Mutations in an antibody Fv directed at a Mycobacteroides acyl carrier protein

The target is acyl carrier protein from Mycobacteroides: MNSGNGTVHGVHEIIRGLAPLRRDEIATTDRIIDDLGYDSVRAVELCVVLEMEFELRPITETEAIGMRTVGDVVGLVLERIASSSNDECLS

Starting Fv, numbered sequentially along each chain: VH: EVQLLESGGGLVQPGGSLRLSCAASGFTVSSEHMAWVRQAPGKGLEWVSRINPYTGKIHYADSVKGRFTISRDNSKNTLYLQMNSLRAEDTAVYYCAGSPFNLGPSLADSVSRGLSHWGQGTLVTVSS VL: DIQMTQSPSSLSASVGDRVTITCRASQSVSSYLAWYQQKPGKAPKLLIYKASNLHTGVPSRFSGSGSGTEFSLTISGLQPDDFATYYCQQDYDFPFTFGQGTKVEIK

A model of the two together, with the target as the first chain:
């Protein structure tokens, strides 16, 4: 049971599938806007999809601004999943 | 071709246990949100449980929480429902179902919602 | 839990009729509502996801609308294959509850 690997794969497939500039493969260094063709509206919609698919708390504006590459998106999702586990301990 | 095949249903006494299996083919259980839905004879549909394919997060209906456990074995491409402390009201046909990520006509409509894959169901009868 | 109430519980209609089934949620489910068709002895079949999106292979005579707490499924030009029981399901918040069903019968 390795949820981290499944999550990384899932984020990649969502970004690739929703990208206006479709690629057969994407890399962690690909830029969401410049390389994959997202605009600011589609980037906001991507956040909503990620929130629903990975059951995340809403992504803040500050966090969304930091999502420049595929790797940044993966890192954010993994961090938010880890934070949910820590919240359980704090309650 | 996508297929889901449930098994493990049968007659069991109250307080007993049963394990349902759902063998998937044509897709992997690690790529879809998988769920159990049940239907008591002559009654409507009742959502039972769901497992997130990416995170492993699990949710249960209150009526089964603490008694039922959803799980999967990715190597066998199989979803399970372990049912303990069975009660008469658990009598139902149990369906295995899956919800792939759907690319909608717009980005906002692209969701992993709607159970598009269903098995044939397996009957569980809890009776003395 | 979000309660889903369908109306009517049953209806009789003729081939060619336009029928509308409604589904009301006890609190907003945004647009996260699915519609299913079920025939006796068979598994449910997805018709509509996210309120208005037609699932692949479903005839275009089926359409869904609504948001928030009020939703409807419309069948335009009812066909013999459409006599079945229909269920709505909210999939906004866990548990993903179903309506009680609407049976559509031949008149």
């Amino acid at each position: 049971m390795n949820s981290g690997n499944g999550t990384v794969h899932g984020v990649h497939e969502i970004i690739r599938g929703l990208a206006p500039l479709r690629r057969d493969e994407i890399a962690t260094t690909d830029r969401i806007i410049d390389d994959l063709g997202y605009d600011s509206v589609r980037a906001v919609e991507l956040c909503v999809v990620l929130e629903m698919e990975f059951e995340l708390r809403p992504i803040t504006e500050t966090e969304a601004i930091g999502m420049r590459t595929v790797g940044d998106v993966v890192g954010l999702v993994l961090e938010r999943i880890a934070s949910s586990s820590n919240d359980e301990c704090l309650s | 071709e996508v297929q889901l095949l449930e098994s493990g249903g049968g007659l069991v006494q109250p307080g007993g246990s049963l394990r349902l299996s759902c063998a998937a083919s044509g897709f992997t259980v690690s790529s879809e949100h998988m769920a159990w839905v049940r239907q008591a004879p002559g009654k409507g549909l009742e959502w039972v449980s769901r497992i997130n394919p990416y995170t492993g997060k699990i949710h249960y209906a209150d009526s089964v929480k603490g008694r039922f456990t959803i799980s999967r074995d990715n190597s066998k491409n199989t979803l399970y429902l372990q049912m303990n402390s069975l009660r008469a009201e658990d009598t139902a046909v149990y369906y295995c179902a899956g919800s792939p990520f759907n690319l909608g006509p717009s980005l906002a409509d692209s969701v992993s919602r709607g159970l598009s894959h269903w098995g044939q169901g397996t009957l569980v009868t809890v009776s003395s | 839990d979000i309660q889903m109430t369908q109306s009517p519980s049953s209806l009789s209609a003729s081939v060619g009729d336009r029928v509308t089934i409604t589904c009301r949620a006890s609190q907003s489910v945004s647009s996260y509502l699915a519609w299913y068709q079920q025939k006796p002895g068979k598994a449910p079949k997805l018709l509509i996801y996210k309120a208005s999106n037609l699932h692949t292979g479903v005839p275009s005579r089926f359409s869904g609308s609504g948001s928030g707490t009020e939703f409807s499924l419309t069948i335009s030009g009812l066909q013999p294959d459409d006599f079945a029981t229909y269920y709505c399901q909210q999939d906004y918040d866990f548990p993903f509850t179903f309506g009680q069903g609407t049976k559509v019968e031949i008149k």

All structures and binding effects described here, however plausible, are computed predictions rather than measurements.

In trial 1, VH P53→R is predicted to stabilize the complex relative to the starting design, and the variant becomes the current lead. Neither residue at this CDR-H2 position holds a steady target contact. The pose shifts: VH V111 and VH R113 settle against target V49 and M52, respectively, while VH L107 leaves target L18 and VH S112 loses its hydrogen bond to target E53. The benefit may be indirect, arising from a freer backbone or added positive charge near an acidic surface.

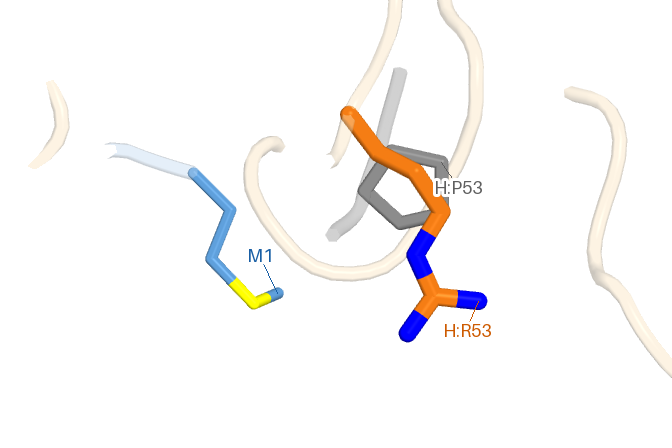
VH P53→R, with the old side chain in gray, the new one in orange and target M1 in blue. The close-ups each come from a single predicted structure, whose polar contacts are dashed; some don't hold up in repeat predictions, and the text doesn't count them.

With VH P105→S in place in trial 2, predicted binding is about the same as for the current lead, which is retained. Neither proline nor serine engages the target from this CDR-H3 site, and VH Y54 loses its packing against target T7 at no evident cost.

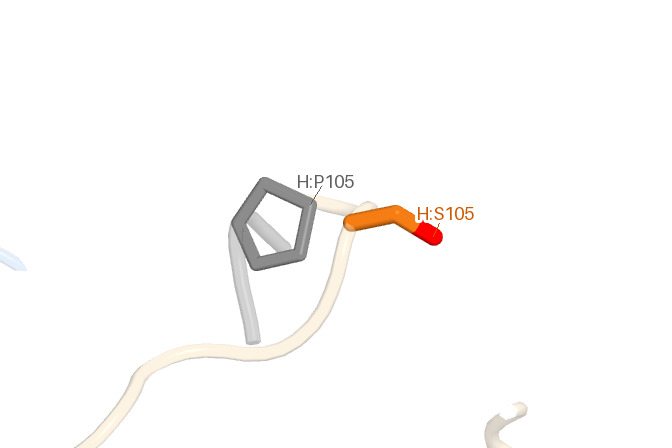
VH P105→S, with no target residue near enough to draw.

By the model's reckoning, the VH S31→L variant of trial 3 is a weaker binder than the current lead, and it is dropped. This CDR-H1 position has no lasting contact before or after. The pose moves, but the contacts do not explain the loss.

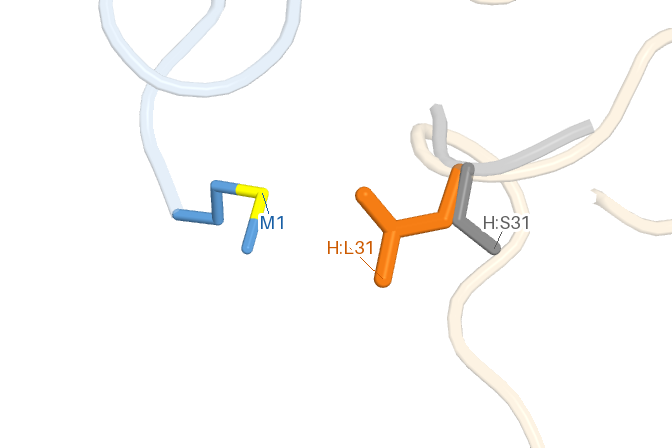
VH S31→L, shown with target M1.

In trial 4, VL F94→I is predicted to reduce affinity and is not kept. The CDR-L3 phenylalanine rests against target E55, whereas isoleucine makes no steady contact. A new salt bridge between VH K57 and target E88 is apparently not enough to compensate.

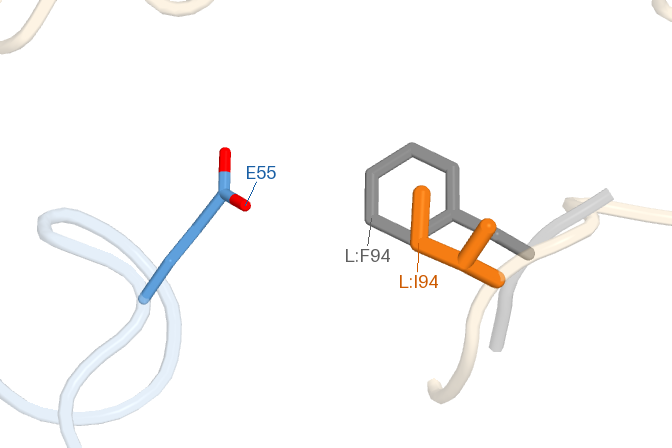
VL F94→I, shown with target E55.

In trial 5, VH Y54→K greatly destabilizes the modelled complex and is discarded. The CDR-H2 tyrosine lies against target T7, G10, E53 and F54 and hydrogen-bonds to target E53; lysine retains only target F54. The pose shifts, and target M52 loses its contacts with VH R113 and VL Y92. New contacts, including a salt bridge from VH R53 to target E53, do not rescue the variant. A flexible, charged chain probably cannot cover this helical surface as a flat ring does.

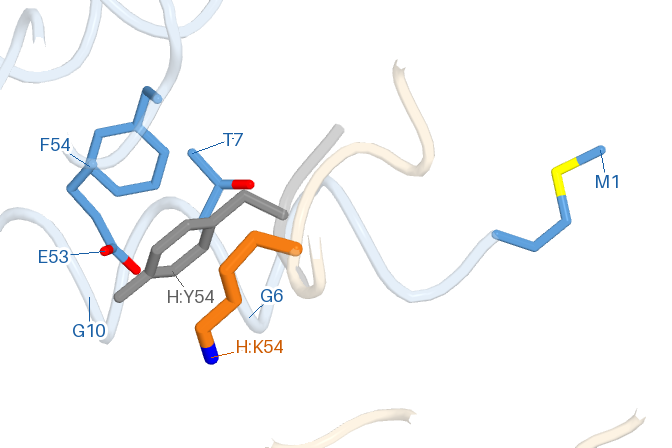
VH Y54→K, shown with target M1, G6, T7, G10, E53 and F54.

With VL F94→N in trial 6, computed binding roughly matches that of the current lead, which stands. Asparagine only grazes target E55. The shifted pose trades several contacts, with VH F101 leaving target E13 for target V49 and E53. Since asparagine also gives up most of the ring's packing, that loss alone is unlikely to explain the isoleucine result.

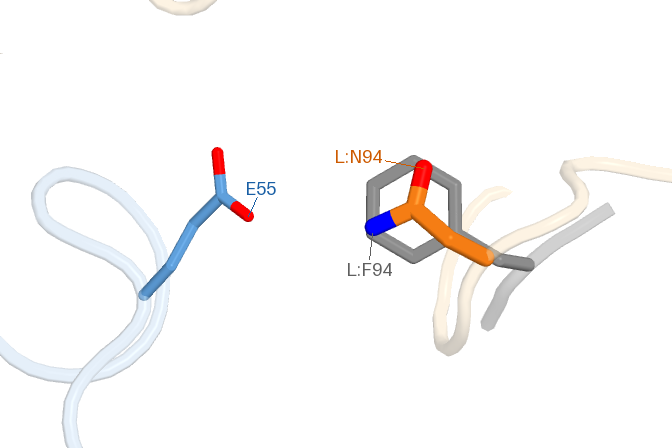
VL F94→N, shown with target E55.

The model rates the VH N102→R variant of trial 7 a stronger binder, and it becomes the current lead. Neither side chain at this CDR-H3 site contacts the target steadily, so the effect appears indirect. In the altered pose, neighboring VH F101 packs against target V49 and E53, and VH Y54 exchanges packing against target T7 for a backbone hydrogen bond to it. VH H33 loses its hydrogen bond to target E53, and VH N52 its packing against target E55.

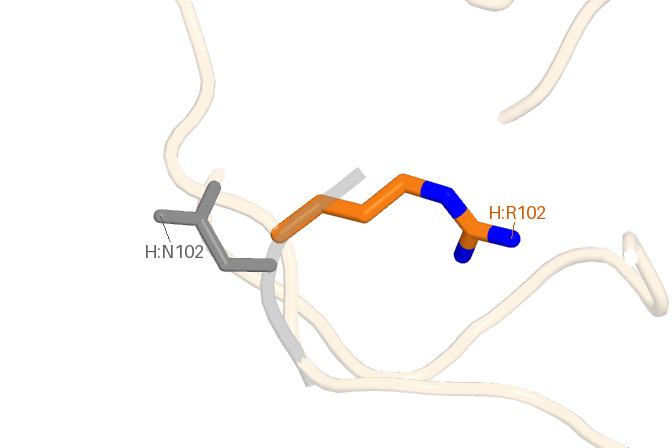
VH N102→R, with the old binder overlaid on the new pose and no target residue near enough to draw.

In trial 8, VH V29→I is predicted to be affinity-neutral and is not adopted. The slightly larger CDR-H1 side chain, like valine, has no steady target partner, and the other contacts are unchanged.

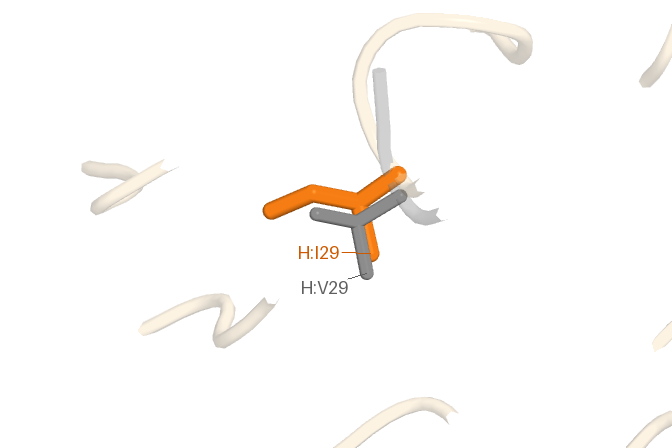
VH V29→I, with no target residue within drawing range.

In trial 9, VH K57→R leaves the computed stability of the complex essentially unchanged, so lysine stays. Both CDR-H2 residues pack against target E55, and arginine adds a salt bridge to it and a contact with target E88. The cost of removing water from these charges may offset the extra pairing.

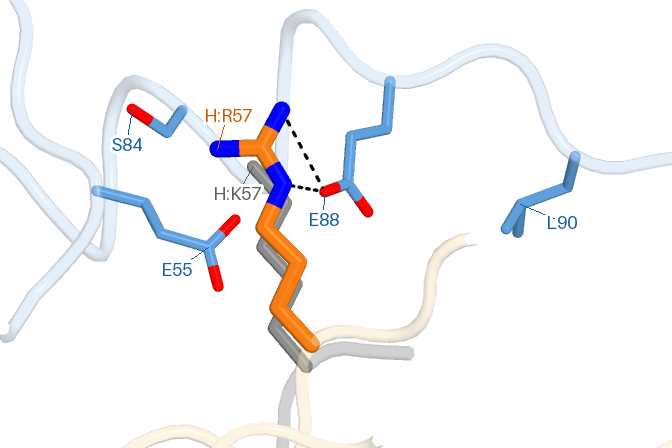
VH K57→R, shown with target E55, S84, E88 and L90.

With VH S112→P in trial 10, binding is predicted to be weaker than for the current lead, and the mutation is dropped. The CDR-H3 serine hydrogen-bonds to target E53 through both backbone and side chain. Proline has neither an amide hydrogen nor a hydroxyl and merely brushes that glutamate, which probably explains the loss. The pose also shifts, and VH L107 parts from target L18 and E45.

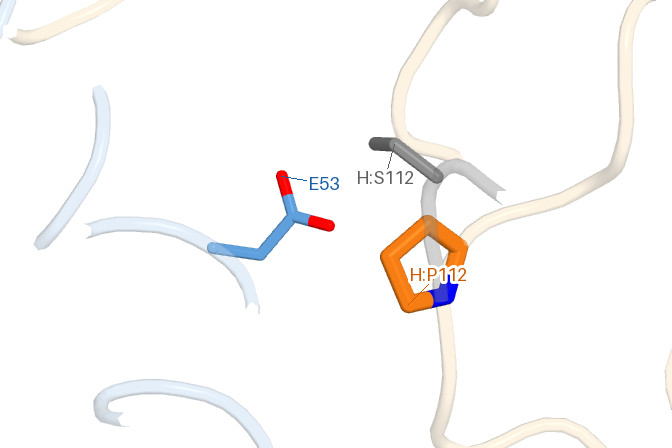
VH S112→P, shown with target E53.

By the model's estimate, the VH S112→F variant of trial 11 binds more weakly than the current lead, and serine is kept. Phenylalanine makes neither hydrogen bond and scarcely reaches target E53, which also loses its bond from VH Y54. Gains elsewhere, including VH V111 against target V49, do not compensate. Both substitutions suggest that this site suits a small hydrogen-bond donor.

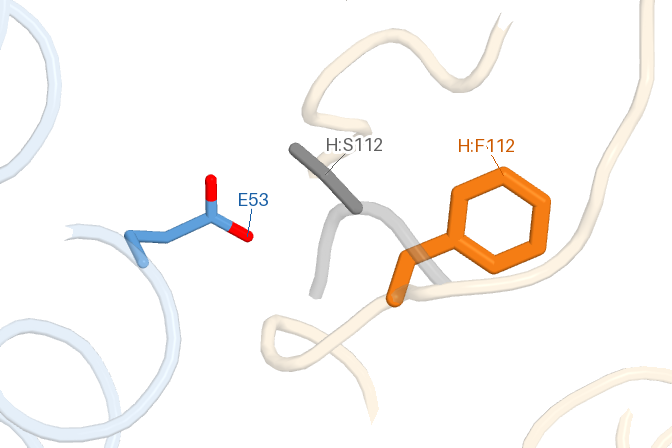
VH S112→F, shown with target E53.

In trial 12, VH F101→L is an affinity-neutral change in the model and is not carried forward. The CDR-H3 ring contacts target I14, V49 and E53, and leucine keeps all but V49, while VH H33 regains its bond to target E53. A smaller hydrophobic side chain seems adequate here.

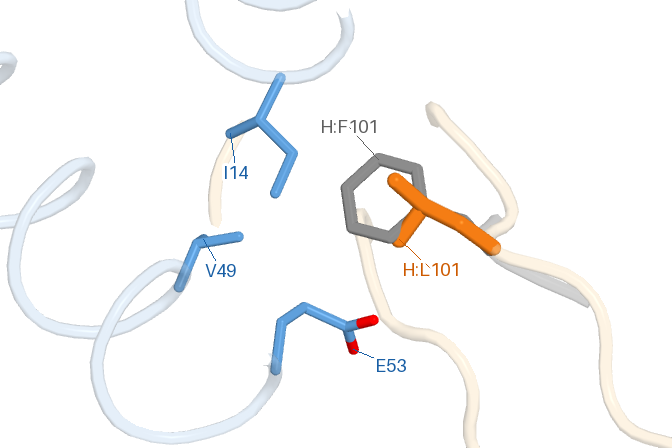
VH F101→L, shown with target I14, V49 and E53.

In trial 13, VL F94→N, now on the background containing VH R102, leaves the modelled complex about as stable as before, and the current lead stands. Ring packing against target E55 again gives way to a marginal contact, and VH H33 gains a hydrogen bond to target E53. The ring appears dispensable when asparagine replaces it.

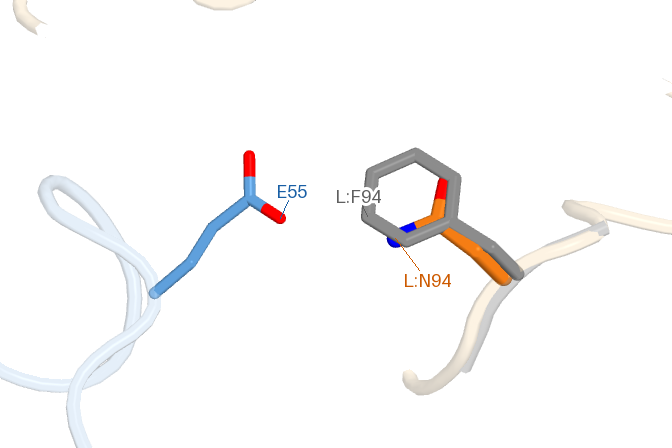
VL F94→N, drawn beside target E55.

With VH G56→L in trial 14, expected binding is similar to that of the current lead, so glycine remains. Neither CDR-H2 residue engages the target steadily. Adjacent VH T55 gains packing against target F54, and target E53 swaps a hydrogen bond from VH Y54 for one from VH H33, changes that may balance out.

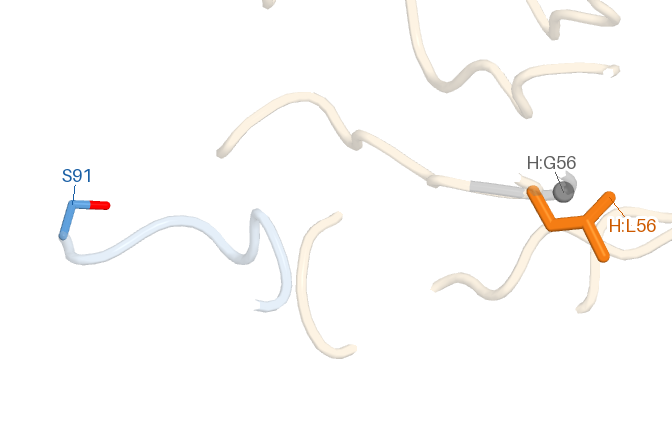
VH G56→L, shown with target S91.

The model reckons the VH S106→G variant of trial 15 about as good a binder as the current lead, which is retained. This CDR-H3 position has no persistent contact with or without its side chain, and no other contact changes.

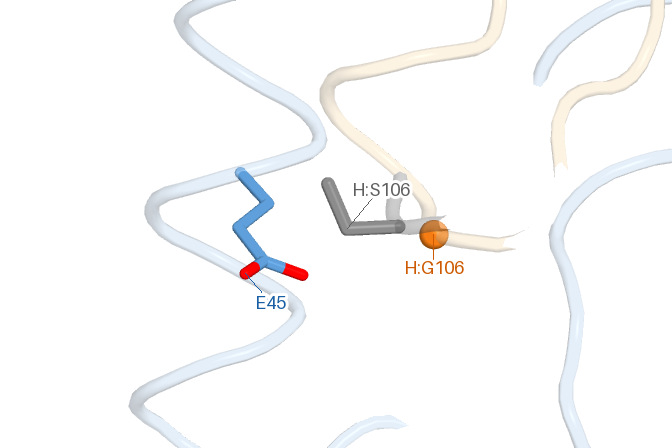
VH S106→G, shown with target E45.

In trial 16, VH T55→E is predicted to reduce affinity sharply and is discarded. The CDR-H2 threonine packs against target I81, while glutamate finds no steady partner. The backbone hydrogen bonds from VH Y54 to target T7 and from VH S112 to target E53 disappear, as does the packing of VH F101 against target E53. A carboxylate is probably ill suited to the nonpolar patch around target F54 and I81, especially with acidic residues nearby.

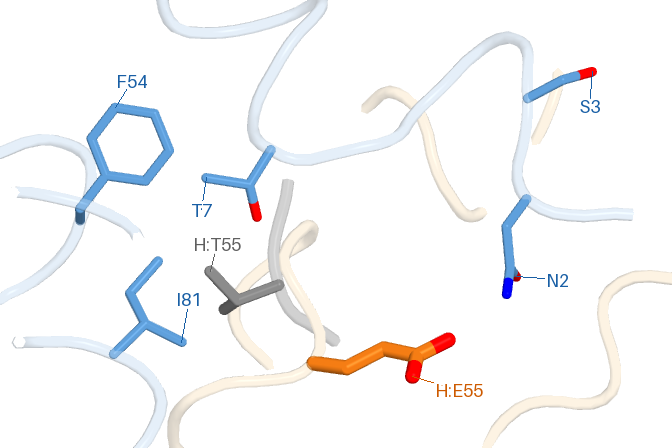
VH T55→E, shown with target N2, S3, T7, F54 and I81.

In trial 17, VH I58→T leaves the predicted stability of the complex about the same and is not adopted. Neither side chain at this CDR-H2 position holds on to the target, and a new contact between VH L103 and target L18 brings no clear benefit.

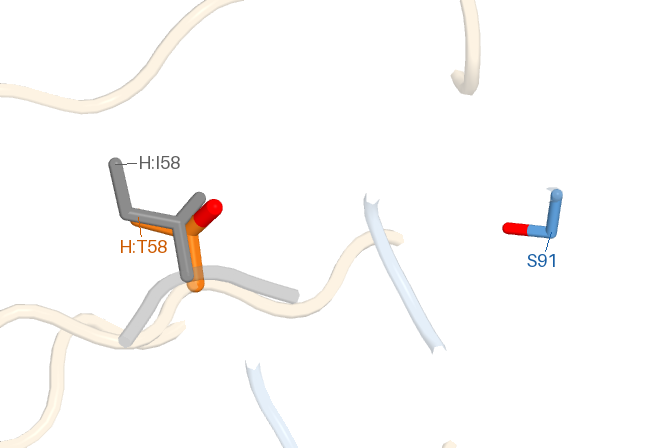
VH I58→T, shown with target S91.

With VH T55→M in trial 18, computed binding is weaker than for the current lead, and threonine is kept. Methionine preserves the contact with target I81, yet the same backbone hydrogen bonds are lost as with glutamate. Longer side chains may therefore disturb the seating of the loops, with negative charge adding a further penalty.

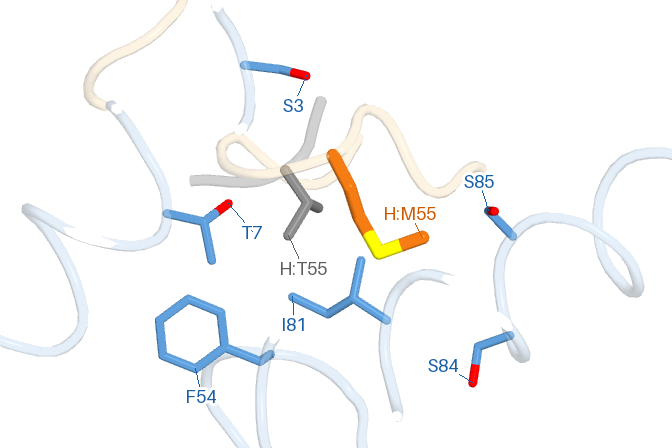
VH T55→M, shown with target S3, T7, F54, I81, S84 and S85.

The best design overall carries VH P53→R + VH N102→R. It is predicted to bind far better than the starting Fv, although confidence in its modelled interface is moderate. Its sequence is: VH: EVQLLESGGGLVQPGGSLRLSCAASGFTVSSEHMAWVRQAPGKGLEWVSRINRYTGKIHYADSVKGRFTISRDNSKNTLYLQMNSLRAEDTAVYYCAGSPFRLGPSLADSVSRGLSHWGQGTLVTVSS VL: DIQMTQSPSSLSASVGDRVTITCRASQSVSSYLAWYQQKPGKAPKLLIYKASNLHTGVPSRFSGSGSGTEFSLTISGLQPDDFATYYCQQDYDFPFTFGQGTKVEIK

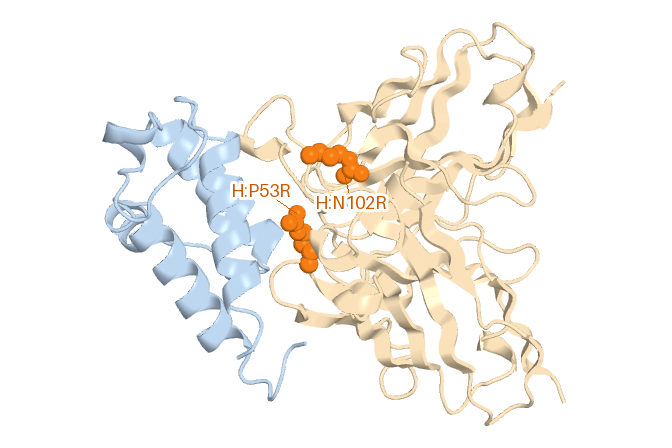
The whole final complex, with the target in pale blue, the binder in pale orange and the side chains of VH R53 and VH R102 as orange spheres.

The predictions favor a binder that surrounds target E53 and E55 with hydrogen-bond donors and positive charge. In the final model, VH N52, VH Y54 and VH S112 hydrogen-bond to target E53, while target E55 forms a salt bridge with VH R50 and hydrogen bonds with VH N52 and VH H59. Packing completes the site, including VH F101 on target I14 and V49, VH L107 on target L18, R42 and E45, and VL Y32 on target M52.

Among the positions tested, the predictions favor tyrosine's ring at VH 54, a compact uncharged residue at VH 55, a small donor at VH 112, and either phenylalanine or leucine at VH 101. They also favor arginine at VH 53 and VH 102, apparently through changes in pose, although VH R53 does form a salt bridge with target E13 in the final model. They disfavor lysine at VH 54 and glutamate at VH 55 most strongly, followed by methionine at VH 55, proline or phenylalanine at VH 112, leucine at VH 31 and isoleucine at VL 94. Extra contacts alone, as with arginine at VH 57, need not improve predicted binding.